The target is a MarR family winged helix-turn-helix transcriptional regulator from Pseudomonadota.

Target sequence: MTFDLNQFIPYRLSVAAAAVSRRFAARYAAEAGLSIPEWRVLAHLGAAQAVSIRDITARVNLDKSVVSRAASRLERSGLVEKSGHQGDQRLISLQLTPAGQALMQRLTRIAEGFQAELLAELGDEATPLLRALERLGGLPHPTGDRAEDRPGDRIGQSIA

Starting binder: SNDAFYEIANNEFLSEDKKVLAEYKRGTDDEEELYDLLNKVDGLREFIRTFQDFMSPKLAKRKMKILKKIEKKLDKKLKEVQS

Predicted starting complex, target first:
Amino acid sequence: MTFDLNQFIPYRLSVAAAAVSRRFAARYAAEAGLSIPEWRVLAHLGAAQAVSIRDITARVNLDKSVVSRAASRLERSGLVEKSGHQGDQRLISLQLTPAGQALMQRLTRIAEGFQAELLAELGDEATPLLRALERLGGLPHPTGDRAEDRPGDRIGQSIA
Amino acid sequence: SNDAFYEIANNEFLSEDKKVLAEYKRGTDDEEELYDLLNKVDGLREFIRTFQDFMSPKLAKRKMKILKKIEKKLDKKLKEVQS
Repeated sequence: MTFDLNQFIPYRLSVAAAAVSRRFAARYAAEAGLSIPEWRVLAHLGAAQAVSIRDITARVNLDKSVVSRAASRLERSGLVEKSGHQGDQRLISLQLTPAGQALMQRLTRIAEGFQAELLAELGDEATPLLRALERLGGLPHPTGDRAEDRPGDRIGQSIA
Repeated sequence: SNDAFYEIANNEFLSEDKKVLAEYKRGTDDEEELYDLLNKVDGLREFIRTFQDFMSPKLAKRKMKILKKIEKKLDKKLKEVQS
């Protein structure tokens, strides 16, 4: 039996995620000239009130220098505002401006359209895919047949 | 072999790395071109983070060091242009 990287689920997931992310990135680049780091900062701020650069860096899985540069470009574009101690990047908070909030409303509609396109492309495979992704990346399900089974399992318990 | 295991991700990275490095070597003092180039460098670093388990470890490590140095030089030039 020969190992085939193209059938290895961790590799296939990485390729698919990168491909889908690039397809979506073309949409927000066309809408607003946003780079991927700028989109990730904006999207995180759309979900939160005000956060520090340190907190964003941890959440968007990007280096601090990349987050800082993206935040600065968004600020120069009037989409994000900084507040706090200018001498210490750990203390700077970011939040959306009204223009940033308006842009995020438009980007949300683009994201919804993109999701609808993906679901249509997948057809009957969409629901099974979503369930599979939850199983691979989600929490174990402690109930049901697994709870009956087995570790463990039944033998040590039945005497009680 | 180990070389065959890494071939796909190595080759995809190196193809884009070659284009970005050529653009970097031509140089620029234009603010928008510096942002675009930094975004391309950031994209190569993201590729390494995403695919490093499928890239040769030596290539991934060496290229990350080079890309971080390029990023620092470009970021310094961007700040000079903006001042």

All structures and binding effects here are computed predictions, with no experimental measurement behind them.

The first candidate changes the binder's Glu46 to Leu and Asp75 to Glu, and predicted binding is much weaker. In the starting design, which remains the current lead, these acids form salt bridges with the target's Arg40 and Arg69, respectively. Leucine removes one charge and glutamate extends the other. The variant has no reliably modelled position on the target, and either edit could be responsible.

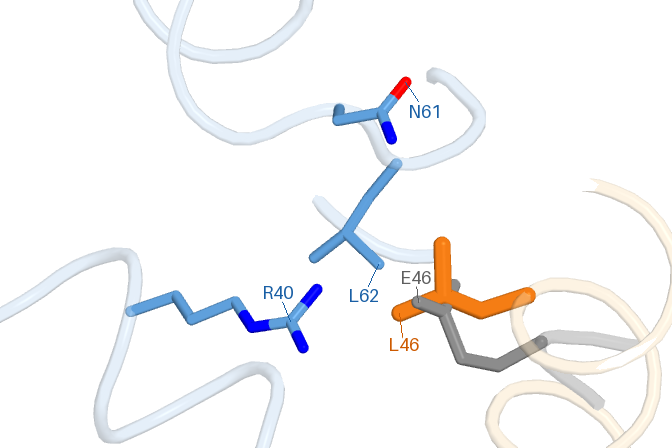
Glu46 to Leu, overlaid on the earlier pose near target Arg40, Asn61 and Leu62, with the old side chain gray, the new one orange and target residues blue. These views use one predicted model apiece and draw its polar contacts as dashes; the text follows the consensus of the predictions, so the two can differ.

Changing Glu31 to Lys and Arg49 to Tyr gives a far poorer predicted binder. Glu31 pairs with target Arg76, and Arg49 with target Asp63. The new placement is uncertain, but lysine would face a like charge, and tyrosine cannot form a salt bridge.

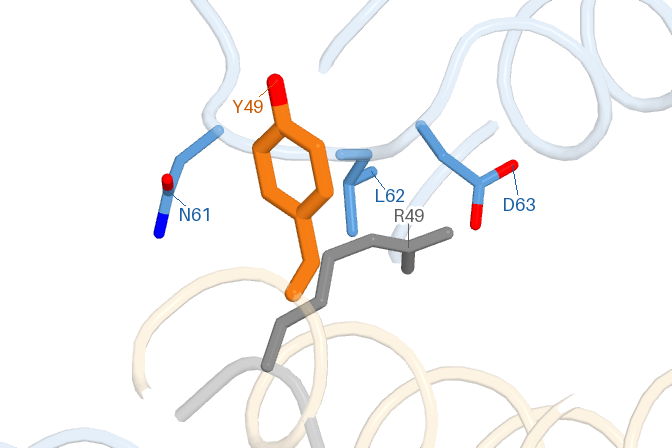
Arg49 to Tyr, beside target Asn61, Leu62 and Asp63.

With Glu31 to Asp and Gln82 to Asn, predicted affinity falls sharply. Both original residues contact target Arg76, one by charge pairing and one by packing. Each edit keeps the functional group but removes a methylene. No dependable complex emerges, suggesting that reach matters for at least one of them.

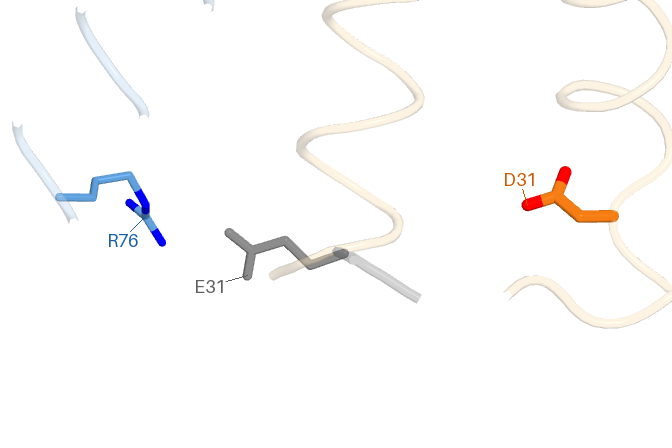
Glu31 to Asp, overlaid on the earlier pose near target Arg76.

Glu16 to Lys together with Arg49 to Lys is predicted to be harmless, with no clear gain, so the current lead stays. Position 16 has no lasting target contact in either form. Lys49 preserves the salt bridge to target Asp63, which appears to accept either positive group.

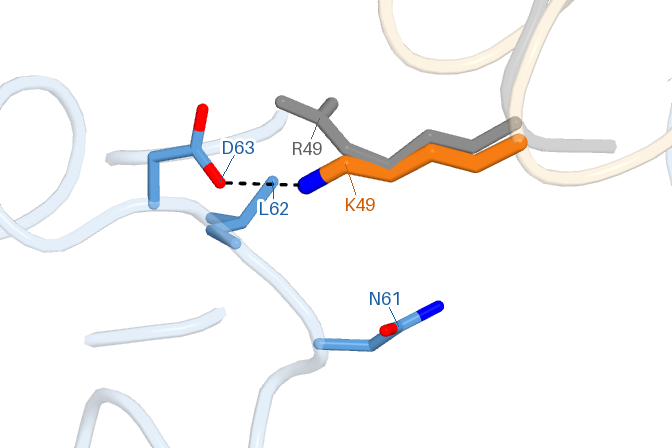
Arg49 to Lys, beside target Asn61, Leu62 and Asp63.

Arg45 to Phe and Glu46 to Lys are predicted to destabilize the complex severely. They remove the charges that pair with target Asp63 and Arg40, and would bring a positive group toward that arginine. The candidate's binding position is unresolved.

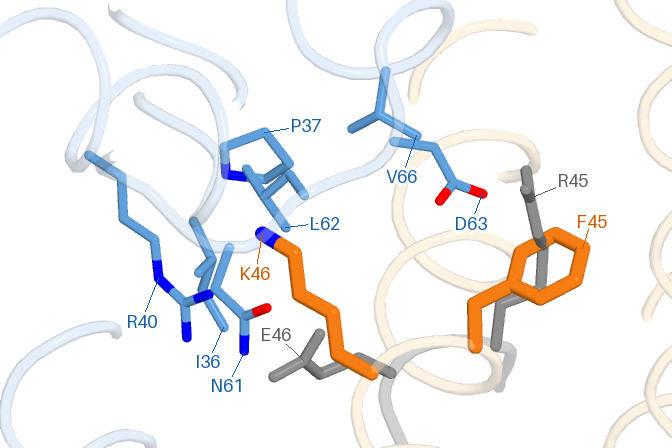
Arg45 to Phe and Glu46 to Lys, overlaid on the earlier pose near target Arg40, Asp63 and Val66.

The next candidate combines Phe5 to Tyr, Ala9 to Lys, Arg45 to Lys and Arg49 to Lys, and it is a better predicted binder. Lys45 keeps the salt bridge to target Asp63 and adds a hydrogen bond to target Ser65, while the binder's Ala4 now rests against target Tyr11.

Other contacts fade. Tyr5 only grazes target Leu5, where Phe5 packed against both Phe3 and Leu5. Lys49 trades its salt bridge for glancing contact, and the binder's Phe51 loses target Ala18. Lys9 has no steady partner. The new hydrogen bond may contribute, but no edit can be singled out, and all four enter the current lead.

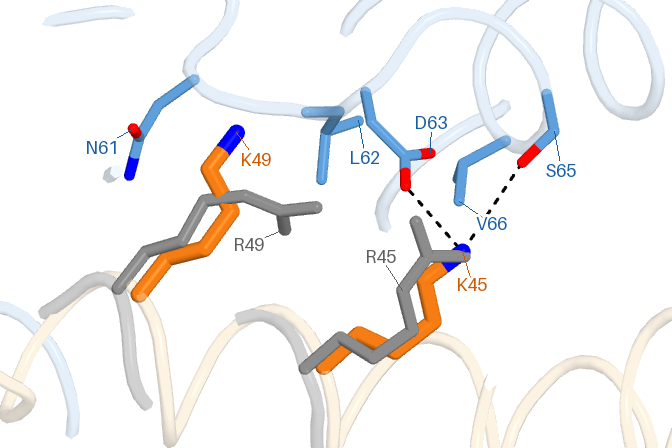
Arg45 to Lys and Arg49 to Lys, near target Leu62, Asp63, Ser65 and Val66.

Applied to this lead, Glu46 to Leu and Asp75 to Glu again make predicted binding much weaker. The same salt bridges, to target Arg40 and Arg69, are at stake, and the model again cannot place the binder with confidence.

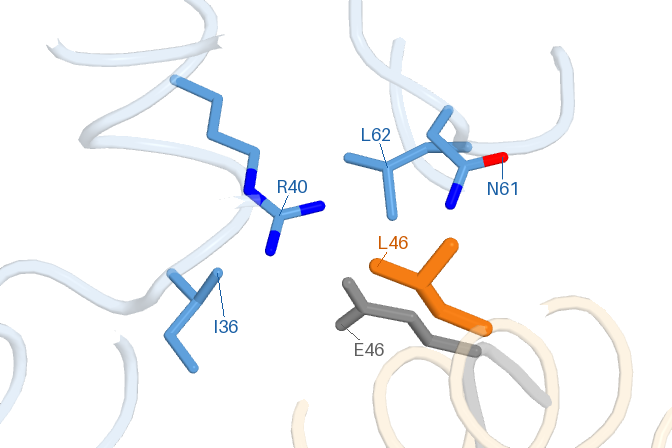
Glu46 to Leu, overlaid on the earlier pose near target Ile36, Arg40 and Leu62.

Lys45 to His with Phe51 to Val is predicted to be very harmful, leaving no trustworthy bound structure. Histidine is shorter than lysine and mostly neutral, a doubtful partner for target Asp63. Valine would cover less of the surface that Phe51 occupies on target Tyr11, Ser14 and Val15.

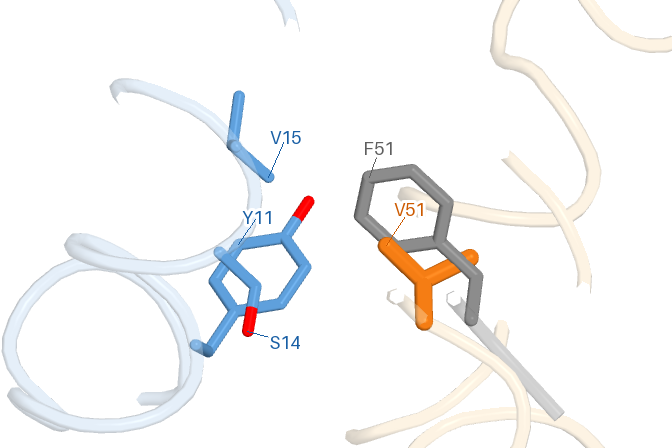
Phe51 to Val, beside target Tyr11, Ser14 and Val15.

When Asn39 to Asp accompanies Glu46 to Leu, predicted affinity rises. Asn39 only brushed target Ser35 and Arg73, whereas the similarly shaped but charged Asp39 forms a salt bridge with Arg73. Leu46 gives up charge pairing with target Arg40 and instead packs against that residue and target Leu62. The binder's Phe51 also regains target Ala18. Both edits join the current lead.

Leucine is therefore acceptable at position 46. Its earlier setbacks may reflect Asp75 to Glu, or it may need Asp39 to compensate for the lost salt bridge.

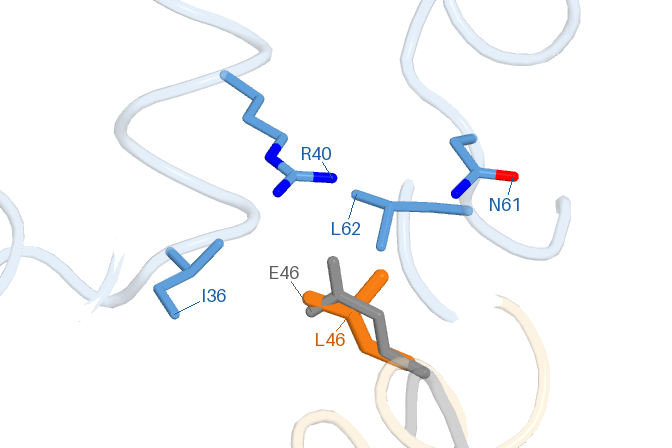
Glu46 to Leu, beside target Ile36, Arg40, Asn61 and Leu62.

Leu38 to Met, Asp39 to Asn, Leu46 to Arg and Asp53 to His together yield a much poorer predicted binder, with no settled placement. The edits alter the packing against target Arg69, remove the charge facing target Arg73 and would set an arginine beside target Arg40. Asp53 had no steady contact to lose. The two changes facing Arg73 and Arg40 are plausible causes.

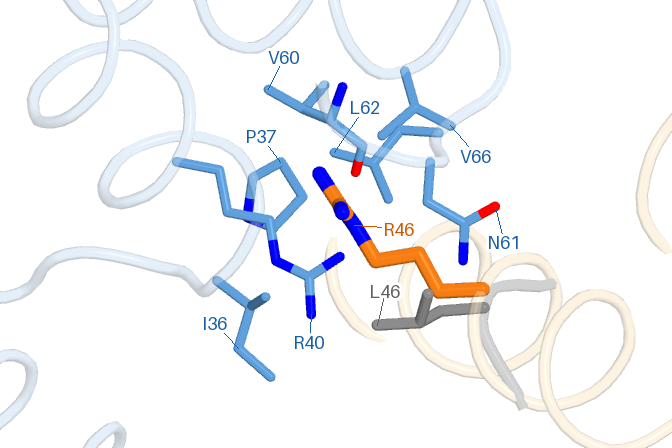
Leu46 to Arg, overlaid on the earlier pose near target Pro37, Arg40 and Leu62.

Predicted affinity falls steeply with Ala4 to Phe, Glu31 to Arg, Asp39 to Glu and Phe51 to Asp. The model offers no reliable arrangement, so the reasons are inferred from the current lead. Arg31 would repel target Arg76, and Asp51 would put a charge on the largely nonpolar patch around target Val15. Added bulk near target Leu5 and Tyr11, or a longer acid at target Arg73, could also matter.

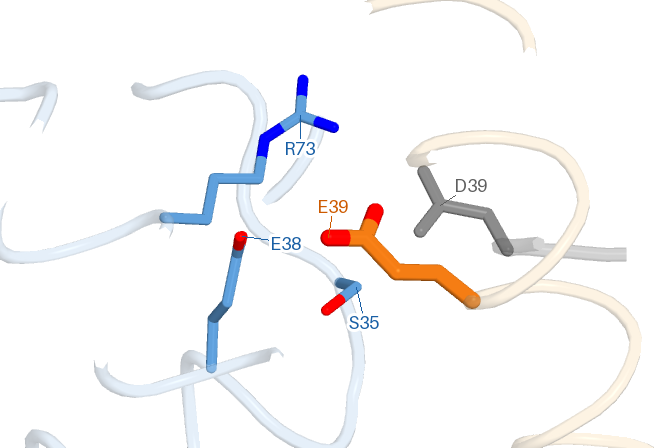
Asp39 to Glu, beside target Ser35, Glu38 and Arg73.

Leu37 to Ile and Lys63 to Gly are predicted to stabilize the complex, and this candidate becomes the current lead. Neither binder position touches the target consistently, before or after. Elsewhere, the binder's Tyr5 gains packing against target Phe3, and its Lys9 against target Tyr11. A subtle adjustment of the binder's helices is possible, but the contacts do not show how the edits act.

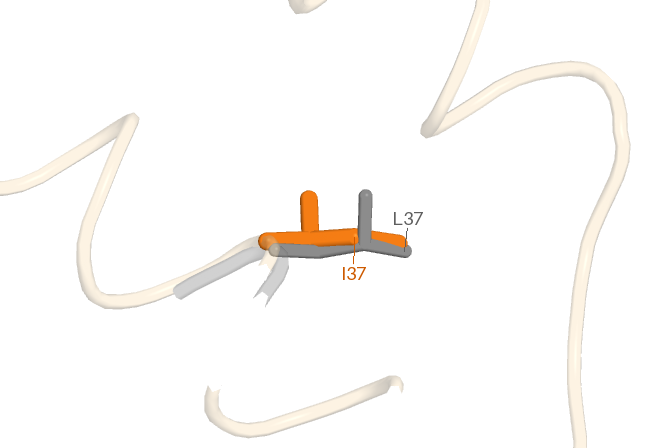
Leu37 to Ile, with no target residue close enough to be drawn.

Asp42 to Asn with Leu46 to Phe makes predicted binding far weaker, and the bound geometry becomes uncertain. Asp42 packs against target Val66 and pairs with target Arg69, so its amide counterpart keeps the shape but forfeits the charge. Phenylalanine may also be too bulky where Leu46 meets target Leu62.

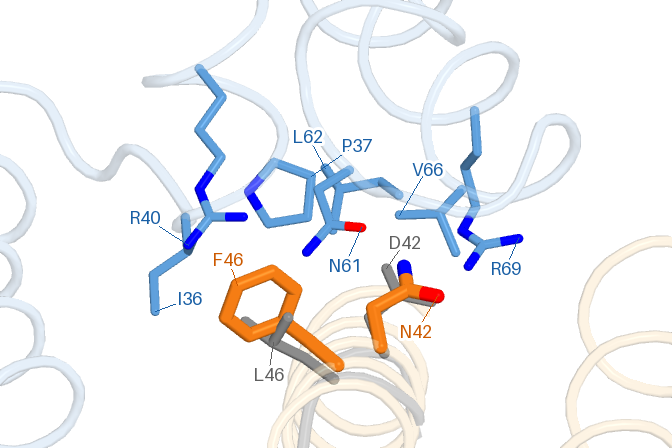
Asp42 to Asn and Leu46 to Phe, overlaid on the earlier pose near target Arg40, Leu62, Val66 and Arg69.

Tyr35 to His and Phe54 to Met are predicted to be strongly harmful. Tyr35 lies against target Arg69 and Arg73, but the smaller histidine keeps only Arg73. Phe54 nestles among target Leu5, Phe8, Pro10 and Tyr11, while methionine retains only Tyr11. The binder shifts, and its Phe51 loses target Val15. Broad aromatic faces seem to help hold it in place.

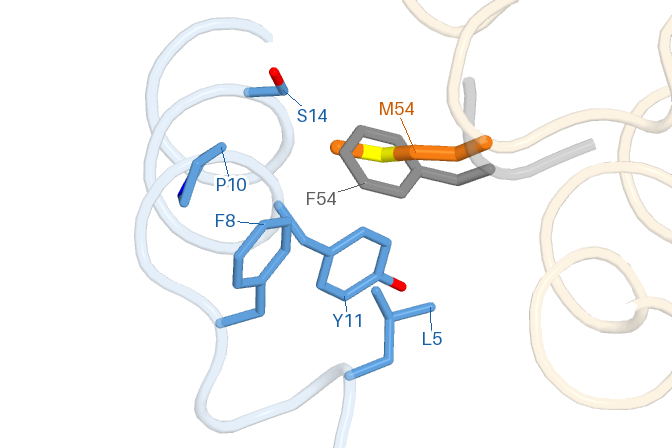
Phe54 to Met, among target Leu5, Phe8, Pro10 and Tyr11.

A candidate with Leu38 to Trp and Asp39 to Tyr is a far poorer predicted binder. Large rings replace a leucine packed against target Arg69 and an acid paired with target Arg73. Crowding and lost charge could both contribute, though no convincing complex is available to distinguish them.

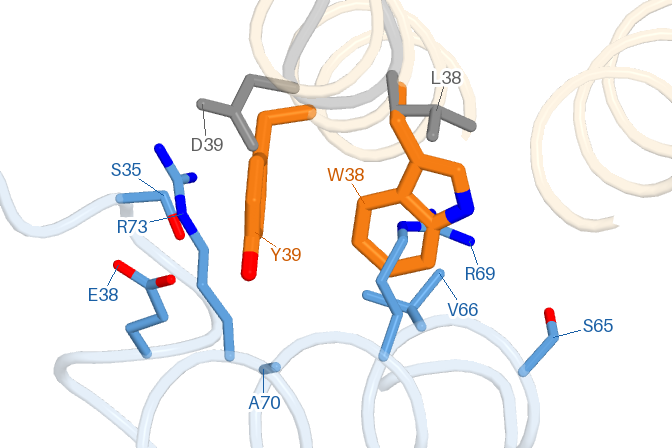
Leu38 to Trp and Asp39 to Tyr, overlaid on the earlier pose near target Val66, Arg69 and Arg73.

After Ala4 to Gly and Phe51 to Ile, predicted affinity falls a long way. In the current lead, Ala4 no longer has a steady contact, and glycine makes none. Phe51 covers target Ser14, Val15 and Ala18, all of which isoleucine loses, and the binder's Tyr5 parts from target Phe3. Hydrophobicity alone appears insufficient at position 51, although glycine may also loosen the first helix.

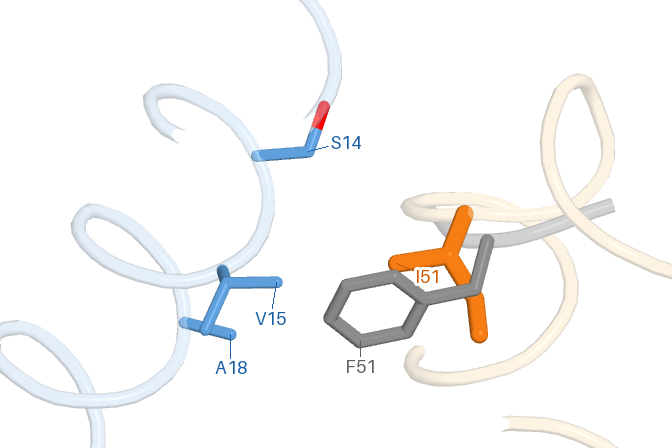
Phe51 to Ile, beside target Ser14, Val15 and Ala18.

With Leu46 to Tyr and Lys49 to Tyr, predicted binding is weaker. Tyr46 exchanges packing on target Leu62 for packing and a hydrogen bond with target Arg40. Lys49, which in the current lead again pairs with target Asp63, gives way to a ring that scarcely reaches it. The new hydrogen bond apparently does not repay these losses.

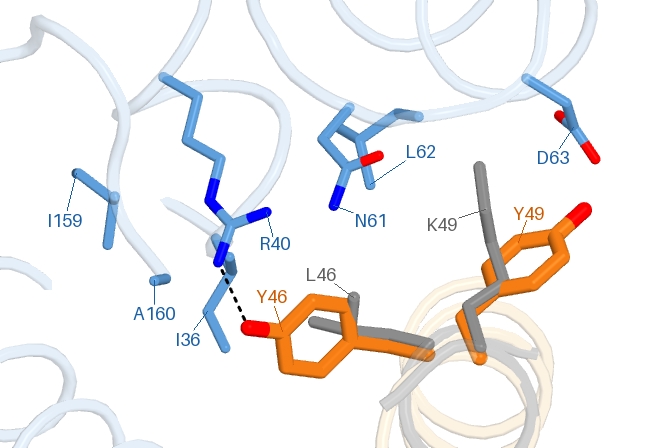
Leu46 to Tyr and Lys49 to Tyr, near target Arg40, Leu62 and Asp63.

The best design overall carries Phe5 to Tyr, Ala9 to Lys, Leu37 to Ile, Asn39 to Asp, Arg45 to Lys, Glu46 to Leu, Arg49 to Lys and Lys63 to Gly. It is a far better predicted binder than the start, with a confidently modelled interface.

Final binder: SNDAYYEIKNNEFLSEDKKVLAEYKRGTDDEEELYDILDKVDGLKLFIKTFQDFMSPKLAKRGMKILKKIEKKLDKKLKEVQS

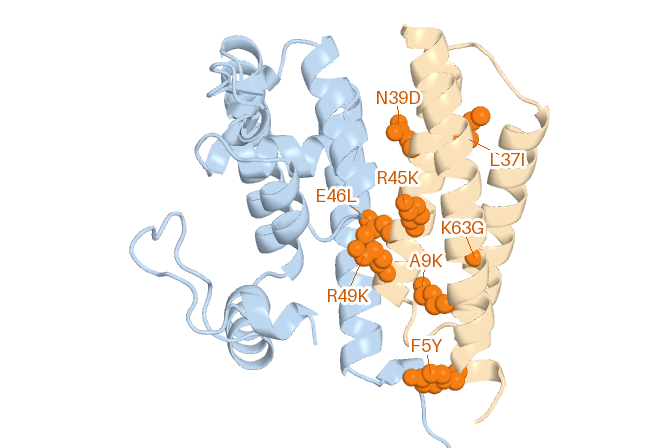
The whole final complex, with the target pale blue, the binder pale orange and side chains that differ from the start as orange spheres.

The predictions favor a binder that meets the target's arginines with acids: Glu31 at Arg76, Asp39 at Arg73, and Asp42, Glu71 and Asp75 at Arg69. The binder's Tyr35, Leu38 and Gln82 add packing along the same arginines. Target Asp63 calls for positive partners, supplied by Lys45 and Lys49, and neighboring target Leu62 suits a moderately sized hydrophobic residue, Leu46. On the nonpolar surface of the target's first residues, the predictions favor aromatic rings at binder positions 51 and 54, with Tyr5 and Lys9 packing alongside.

Because the edits came in groups, the cautions are inferences. The predictions disfavor positive charges facing the target's arginines, loss of the charges facing Asp63, non-aromatic replacements for Phe51 or Phe54, and large rings at binder positions 38, 39 and 46. Even changing the length of an acid that already has a partner deserves care.